Client: How does a small protein grip a surface where greasy helical side chains lie among acidic residues, next to an arginine-bearing loop? That is the problem posed by this site on a bacterial virulence associated protein.

The target sequence is: MHQKSLRTPSNRRPTLPGEILVEEFLVPLGITQSAFSAHIGITAARLSEIIHGKRALTIDTALRFERALGMDAETWLRLQLSVDLYDAKHGELAKIAASIKPIKPQKTA

The starting minibinder, 63 residues long, is: SDLPPKEQFMKNPLVARRLMHHFLKRNGLPTDKLEGFEAMSEEEQRAVLEEMFAAVAAAEAAQ

Backbone model:
């Protein structure tokens, strides 16, 4: 009996910034999402959407995370960028991008 | 690789430990060498992080 086990790195969705926020900061520090959102001055609903990947992390929110937690805003934003690129490349935009031809050097002769 | 650049890890030992903890877990790797990370010397912290970077890279390549 043969078992197919095909894995590629491109098939695994990158880590959401909210996953790191909850699992590595809030839970270990004993801080609820409600308390954290109040602490950094955003609504609990907005924070929940960021955590669950329903709202992209903005520069403003990343700076609030940096101030509160000490991890650079750039690092938070790089996590979000990786997810956004993955989602775009595995969604409808991939079909549109495939229709765009690379610009080729002109031949001279 | 999903890993943030190495320089992000060395700015703050607490941040470094938390970030590396996530990526070790994500790749099914043990996290025990991160125990007491914040109390280690800078030299020891760097050595632990380099080992963990190598382990995560190897695990990602094998997938």
């Amino acid at each position: 009996m043969h078992q197919k086990s095909l894995r590629t790195p491109s098939n695994r969705r990158p880590t959401l910034p909210g996953e790191i926020l909850v699992e590595e900061f809030l839970v270990p520090l004993g801080i609820t999402q409600s308390a954290f959102s109040a602490h950094i001055g955003i609504t609990a609903a907005r924070l929940s959407e960021i955590i669950h990947g329903k709202r992209a992390l903005t520069i403003d929110t990343a700076l609030r995370f940096e101030r509160a937690l000490g991890m650079d805003a750039e690092t938070w934003l790089r996590l979000q960028l990786s997810v956004d690129l993955y989602d775009a490349k595995h969604g409808e935009l991939a079909k549109i991008a495939a229709s765009i031809k690379p610009i080729k050097p002109q031949k001279t002769a | 690789s999903d890993l943030p650049p190495k320089e992000q890890f060395m700015k703050n030992p607490l941040v470094a430990r938390r970030l590396m903890h996530h990526f070790l877990k994500r790749n099914g790797l043990p996290t025990d060498k991160l125990e007491g990370f914040e109390a280690m010397s800078e030299e020891e912290q760097r050595a632990v992080l380099e080992e963990m970077f190598a382990a995560v890279a190897a695990a990602e390549a094998a997938q």

Consultant: It has to cover the nonpolar patches while giving partners to the polar groups it takes out of water. This binder lays its second helix across the site, with further contacts from its first helix and both chain ends. Every structure and binding effect we discuss is computed, and none is measured experimentally.

Client: The first step mutates the binder's arginine 26 to asparagine. What happens?

Consultant: It underperforms the start by a wide margin in silico. Arg26 hydrogen bonds to the target's Thr15 and the backbone of Arg13, and rests against Arg12 and Pro14. With Asn26, no reliable binding arrangement emerges, perhaps because the short amide cannot reach along that loop. The start remains the incumbent, our best design so far.

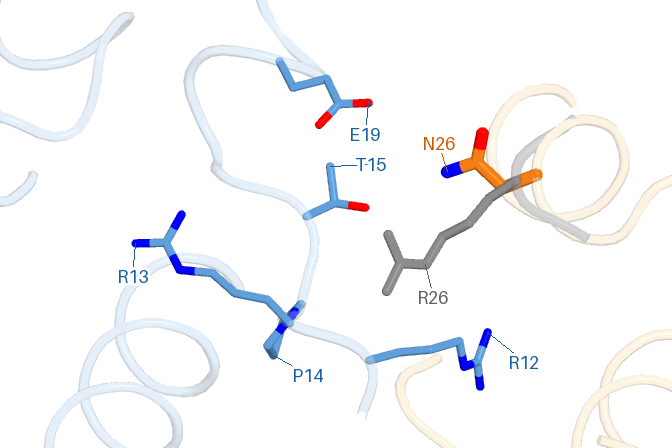
Arginine 26 to asparagine, with the old side chain gray, the new one orange, and target Arg12, Arg13, Pro14, Thr15 and Glu19 blue. Dashes in these pictures mark polar contacts in a single prediction; the text follows the consensus of the predictions, so the two can differ.

Client: What about leucine 19 to serine, in the second helix?

Consultant: That mutation is expected to reduce affinity sharply. Leu19 nestles against the target's Ile20 and Met71, whereas the serine variant has no dependable placement. A small hydroxyl group is probably poor cover for those hydrophobic side chains.

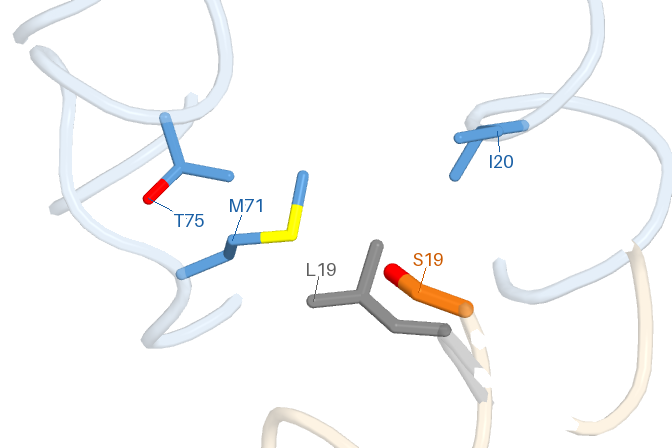
Leucine 19 to serine, superimposed on the earlier design's pose, with target Ile20, Met71 and Thr75.

Client: Suppose we combine proline 4 to histidine, valine 15 to methionine and arginine 18 to tyrosine.

Consultant: The combination badly underperforms in silico. In the incumbent, Pro4 touches target Thr75, Val15 touches target Met71, and Arg18 hydrogen bonds to the target's Glu24 backbone while lying across Phe25 and Leu29. The variant cannot be placed with confidence, and the blame cannot be pinned on any one mutation.

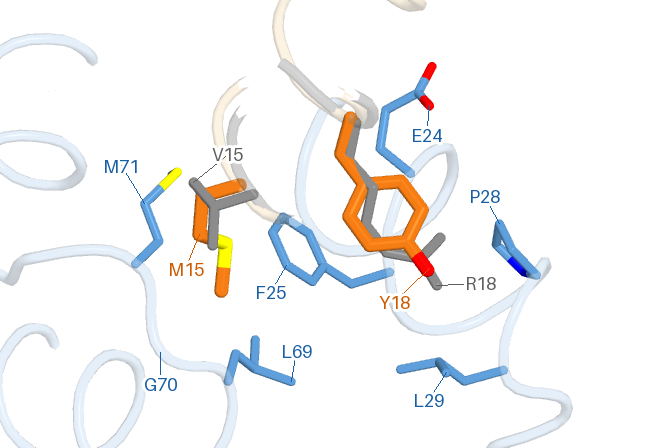
Arginine 18 to tyrosine and valine 15 to methionine, overlaid on the earlier pose, near target Glu24, Phe25, Leu29 and Met71.

Client: How does phenylalanine 23 to tryptophan fare?

Consultant: Predicted affinity is about unchanged, so the incumbent stays. The larger ring keeps the contact with target Ile20 and reaches Leu79, but the binder's Leu19 loses its own contact with Ile20. The gains and losses may simply cancel.

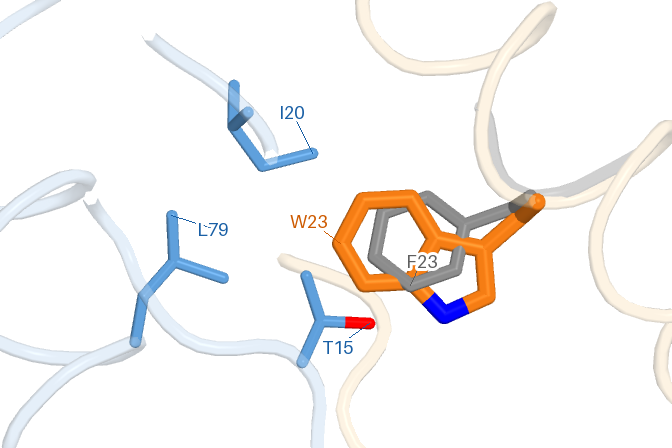
Phenylalanine 23 to tryptophan, beside target Thr15, Ile20 and Leu79.

Client: And glutamine 8 to threonine, in the first helix?

Consultant: It comes out level with the incumbent in silico and is not kept. Both side chains touch target Thr75 and hydrogen bond to it, so a hydroxyl seems able to do the amide's job.

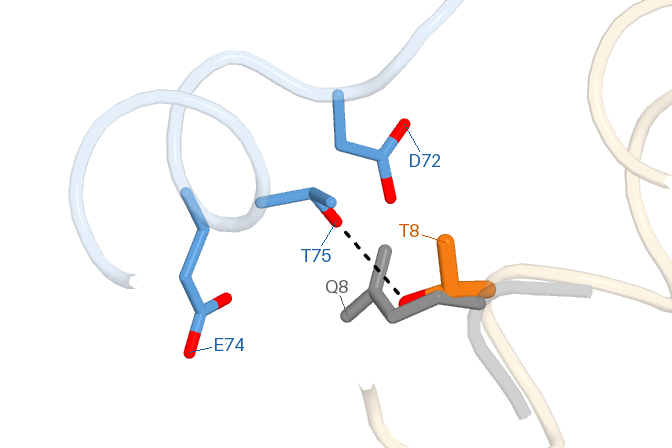
Glutamine 8 to threonine, near target Asp72, Glu74 and Thr75.

Client: What does leucine 3 to valine do?

Consultant: Affinity is expected to stay much the same, and Leu3 remains. Neither residue has lasting contact with the target. The binder's Asp2 picks up a hydrogen bond to the target's Thr15 backbone, without evident benefit.

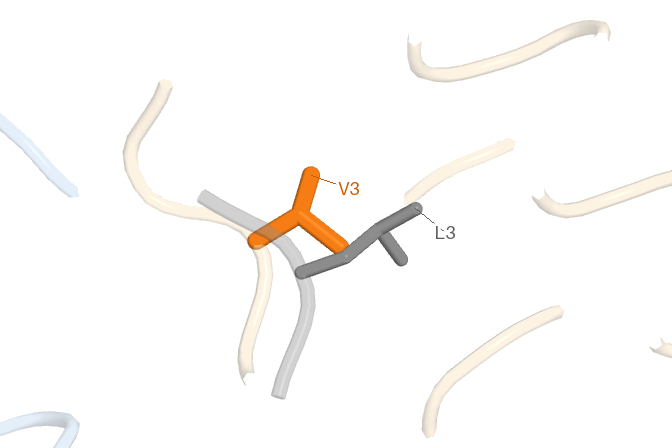
Leucine 3 to valine, with no target residue near enough to show.

Client: The next step joins arginine 18 to asparagine, histidine 22 to glutamate and glutamine 63 to serine. What is the result?

Consultant: These are expected to reduce affinity greatly. Before the change, Arg18 lies over target Phe25 and Leu29, His22 hydrogen bonds to target Thr15, and Gln63 to target Arg12. Afterward there is no convincing model of the complex. Glu22 might be repelled by the target's Glu24, though this step cannot separate the causes.

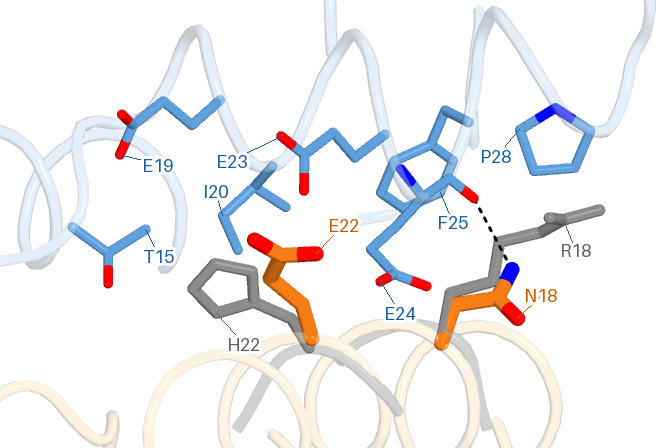
Histidine 22 to glutamate and arginine 18 to asparagine, with target Thr15, Glu19, Ile20, Glu24 and Phe25.

Client: What if we mutate histidine 22 to threonine alone?

Consultant: It underperforms the incumbent in silico. Thr22 still touches target Ile20 and Glu24 and adds hydrogen bonding to Glu24, but it neither bonds to nor leans on target Thr15 as histidine does. That suggests reaching Thr15 is worth more than the new bonding.

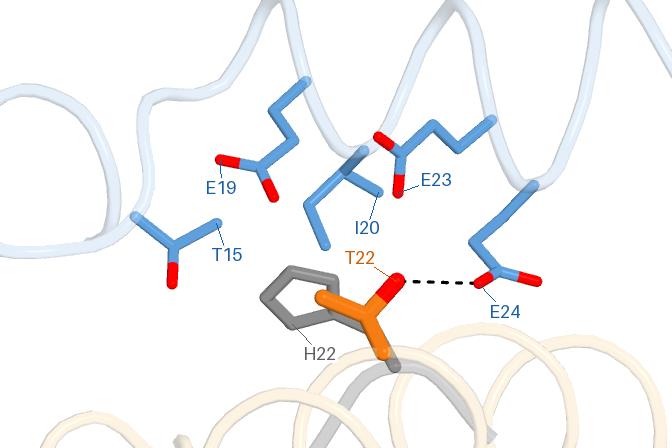
Histidine 22 to threonine, among target Thr15, Glu19, Ile20, Glu23 and Glu24.

Client: How about arginine 26 to lysine?

Consultant: In silico, lysine underperforms severely. It keeps the hydrogen bond to target Thr15 and still touches Arg12, but loses the bonds to Arg12 and the Arg13 backbone, along with the Pro14 contact. Positive charge alone appears insufficient. Arginine's flat, branched tip can probably engage this loop in ways an amine cannot.

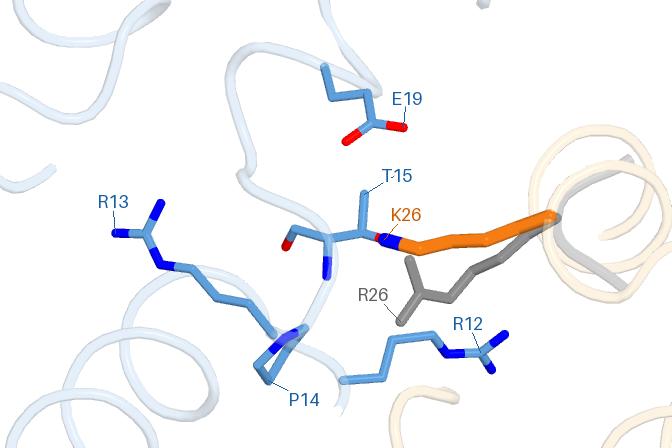
Arginine 26 to lysine, next to target Arg12, Arg13, Pro14 and Thr15.

Client: And arginine 26 to aspartate?

Consultant: This is expected to reduce affinity steeply. An acid might seem a natural partner for target Arg12, yet the variant finds no trustworthy fit. Aspartate is short and cannot donate hydrogen bonds from its charged side chain, which plausibly outweighs any attraction.

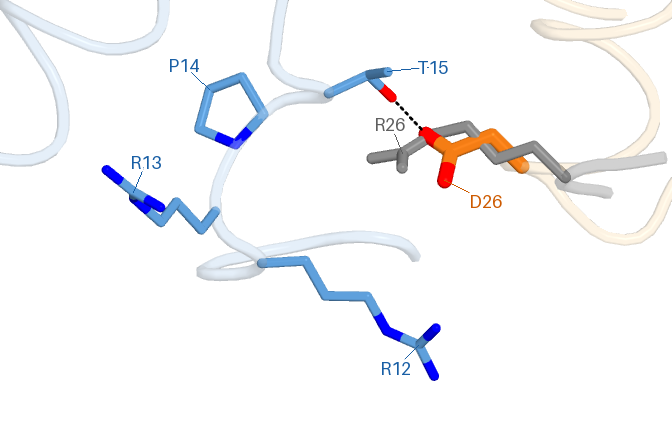
Arginine 26 to aspartate, facing target Arg12, Arg13, Pro14 and Thr15.

Client: What comes of arginine 18 to lysine?

Consultant: It outperforms the start in silico and becomes the incumbent. Lys18 preserves the bond to the target's Glu24 backbone and the contact with Phe25, while giving up Leu29. Elsewhere, binder His22 gains a hydrogen bond to target Glu23, and binder Phe23 meets target Thr15. Those shifts may account for the advantage, since lysine's own contacts do not.

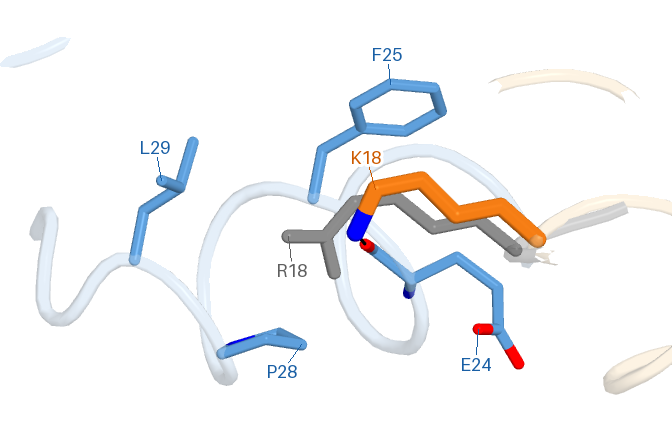
Arginine 18 to lysine, against target Glu24, Phe25, Pro28 and Leu29.

Client: On that background, what does glutamine 8 to aspartate give?

Consultant: It is expected to enhance affinity, so Asp8 joins Lys18 in the incumbent. Aspartate holds target Thr75 as glutamine does and adds a salt bridge to target Arg78, although binder Pro4 slips off Thr75. Since uncharged threonine brings no gain here, the charge pairing is the likely reason.

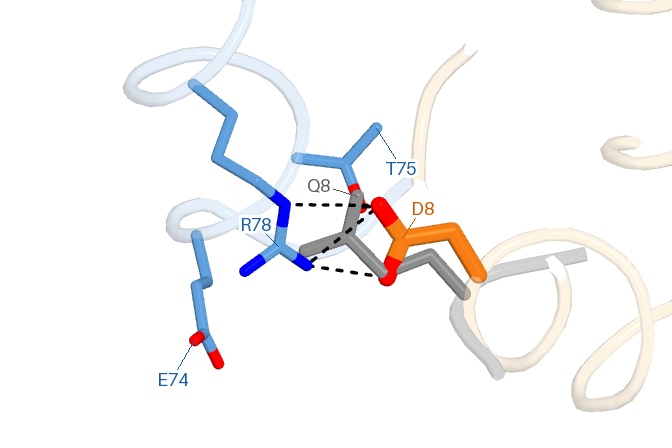
Glutamine 8 to aspartate, with target Glu74, Thr75 and Arg78.

Client: Now take alanine 16 to glycine, lysine 18 to arginine and methionine 52 to leucine together.

Consultant: The trio outperforms the incumbent in silico, and all three carry forward. The restored Arg18 regains target Leu29, while positions 16 and 52 have no persistent target contact before or after. Salt bridges appear from binder Lys25 to target Glu24 and from binder Glu60 to target Arg12, which also hydrogen bonds to binder Asn27. The contacts that arrive with Lys18 disappear again. The helices may settle differently, but no single mutation can take the credit.

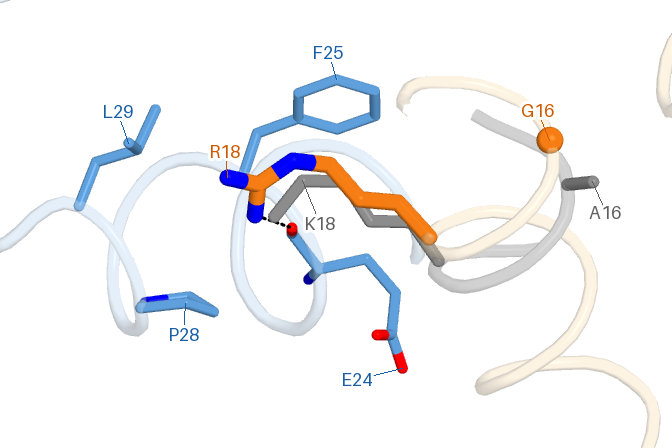
Lysine 18 to arginine and alanine 16 to glycine, with target Glu24, Phe25, Pro28 and Leu29.

Client: Where does histidine 22 to asparagine land?

Consultant: It is expected to reduce affinity, so His22 stays. Asn22 hydrogen bonds to target Thr15 and also to Glu19, but no longer fits snugly against Thr15. Threonine loses that same packing, which suggests that hydrogen bonds alone do not replace the ring.

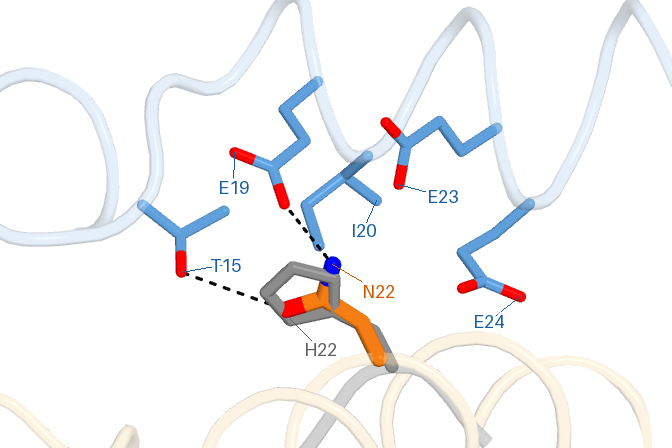
Histidine 22 to asparagine, near target Thr15, Glu19, Ile20 and Glu24.

Client: And histidine 22 to tyrosine?

Consultant: The two are roughly tied in silico, leaving the incumbent in place. Tyr22 retains the hydrogen bond to target Thr15 and the packing against Thr15, Ile20 and Glu24, and it also engages Glu19. This fits a preference for a polar ring, though the added contacts bring no clear reward.

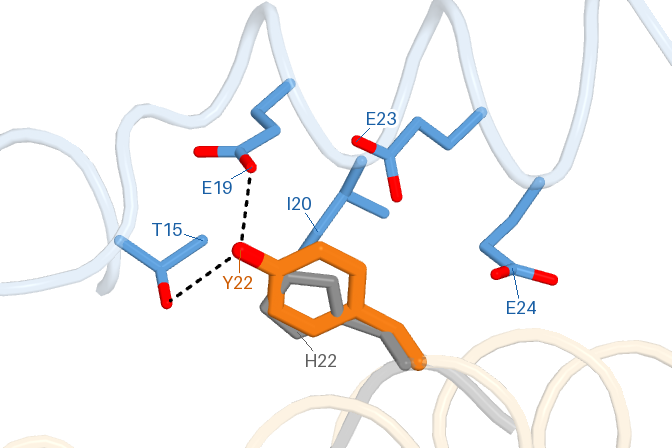
Histidine 22 to tyrosine, beside target Thr15, Glu19, Ile20 and Glu24.

Client: What follows from proline 5 to tyrosine, valine 15 to alanine and arginine 26 to serine?

Consultant: This variant underperforms in silico and is set aside. Tyr5 touches target Arg78 as proline does, and Ala15 keeps target Met71 but loses Gly70. Ser26 has no stable hold on the target loop, a plausible cause given the other mutations there. The penalty is milder than in those steps, but the background and accompanying mutations differ, and the contacts do not settle why.

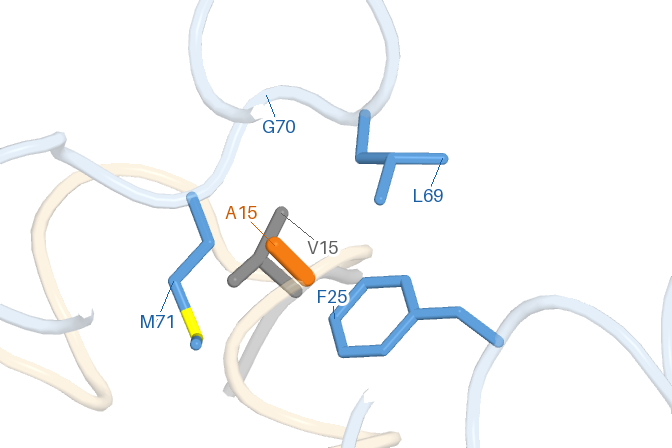
Valine 15 to alanine, with target Phe25, Leu69, Gly70 and Met71.

Client: How do aspartate 8 to asparagine, arginine 18 to histidine and lysine 25 to methionine do?

Consultant: Together they are expected to reduce affinity drastically. They remove the charges that pair with target Arg78 and Glu24, and shorten the side chain spanning target Phe25 and Leu29. No credible bound structure results, and any of these losses could contribute.

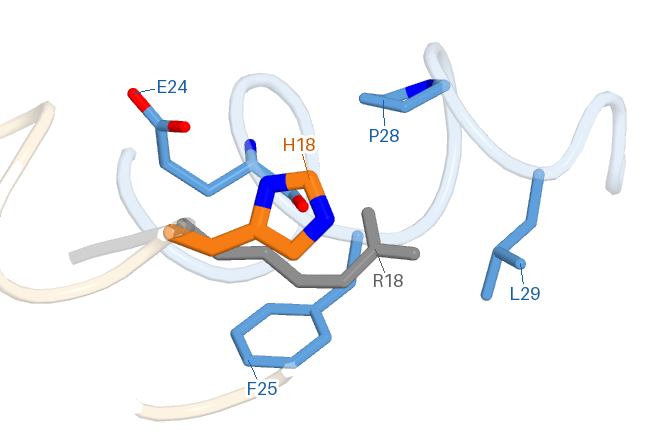
Arginine 18 to histidine, alongside target Glu24, Phe25, Pro28 and Leu29.

Client: Which design is best overall?

Consultant: The incumbent from step thirteen, whose sequence is: SDLPPKEDFMKNPLVGRRLMHHFLKRNGLPTDKLEGFEAMSEEEQRAVLEELFAAVAAAEAAQ

It far outperforms the start in silico, and its interface is predicted with confidence. The net mutations are glutamine 8 to aspartate, alanine 16 to glycine and methionine 52 to leucine.

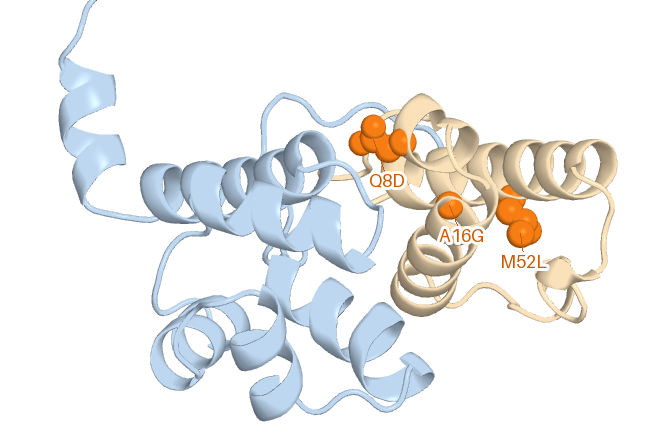
The final complex, with the target pale blue, the binder pale orange and the side chains that differ from the start as orange spheres.

Client: So what does this target want from a binder?

Consultant: The predictions favor a helix that presents Arg26 to the target loop from Arg12 to Thr15, and hydrophobic Leu19 to target Ile20 and Met71. At binder position 22 they favor a hydrogen-bonding ring, histidine or tyrosine, that lies against target Thr15. Position 18 suits a long basic residue, arginine or lysine, able to cover target Phe25 and reach the Glu24 backbone.

Around that core they favor complementary charges. The best supported is binder Asp8 opposite target Arg78, while binder Lys11, Lys25 and Glu60 pair with target Asp72, Glu24 and Arg12 respectively. Positions 3 and 23 tolerate the similar residues tried.

They disfavor replacing Arg26, even with lysine, and putting small polar residues at 19 or 22. Tyrosine, asparagine and histidine at 18 also warrant caution, although each appears only alongside other mutations.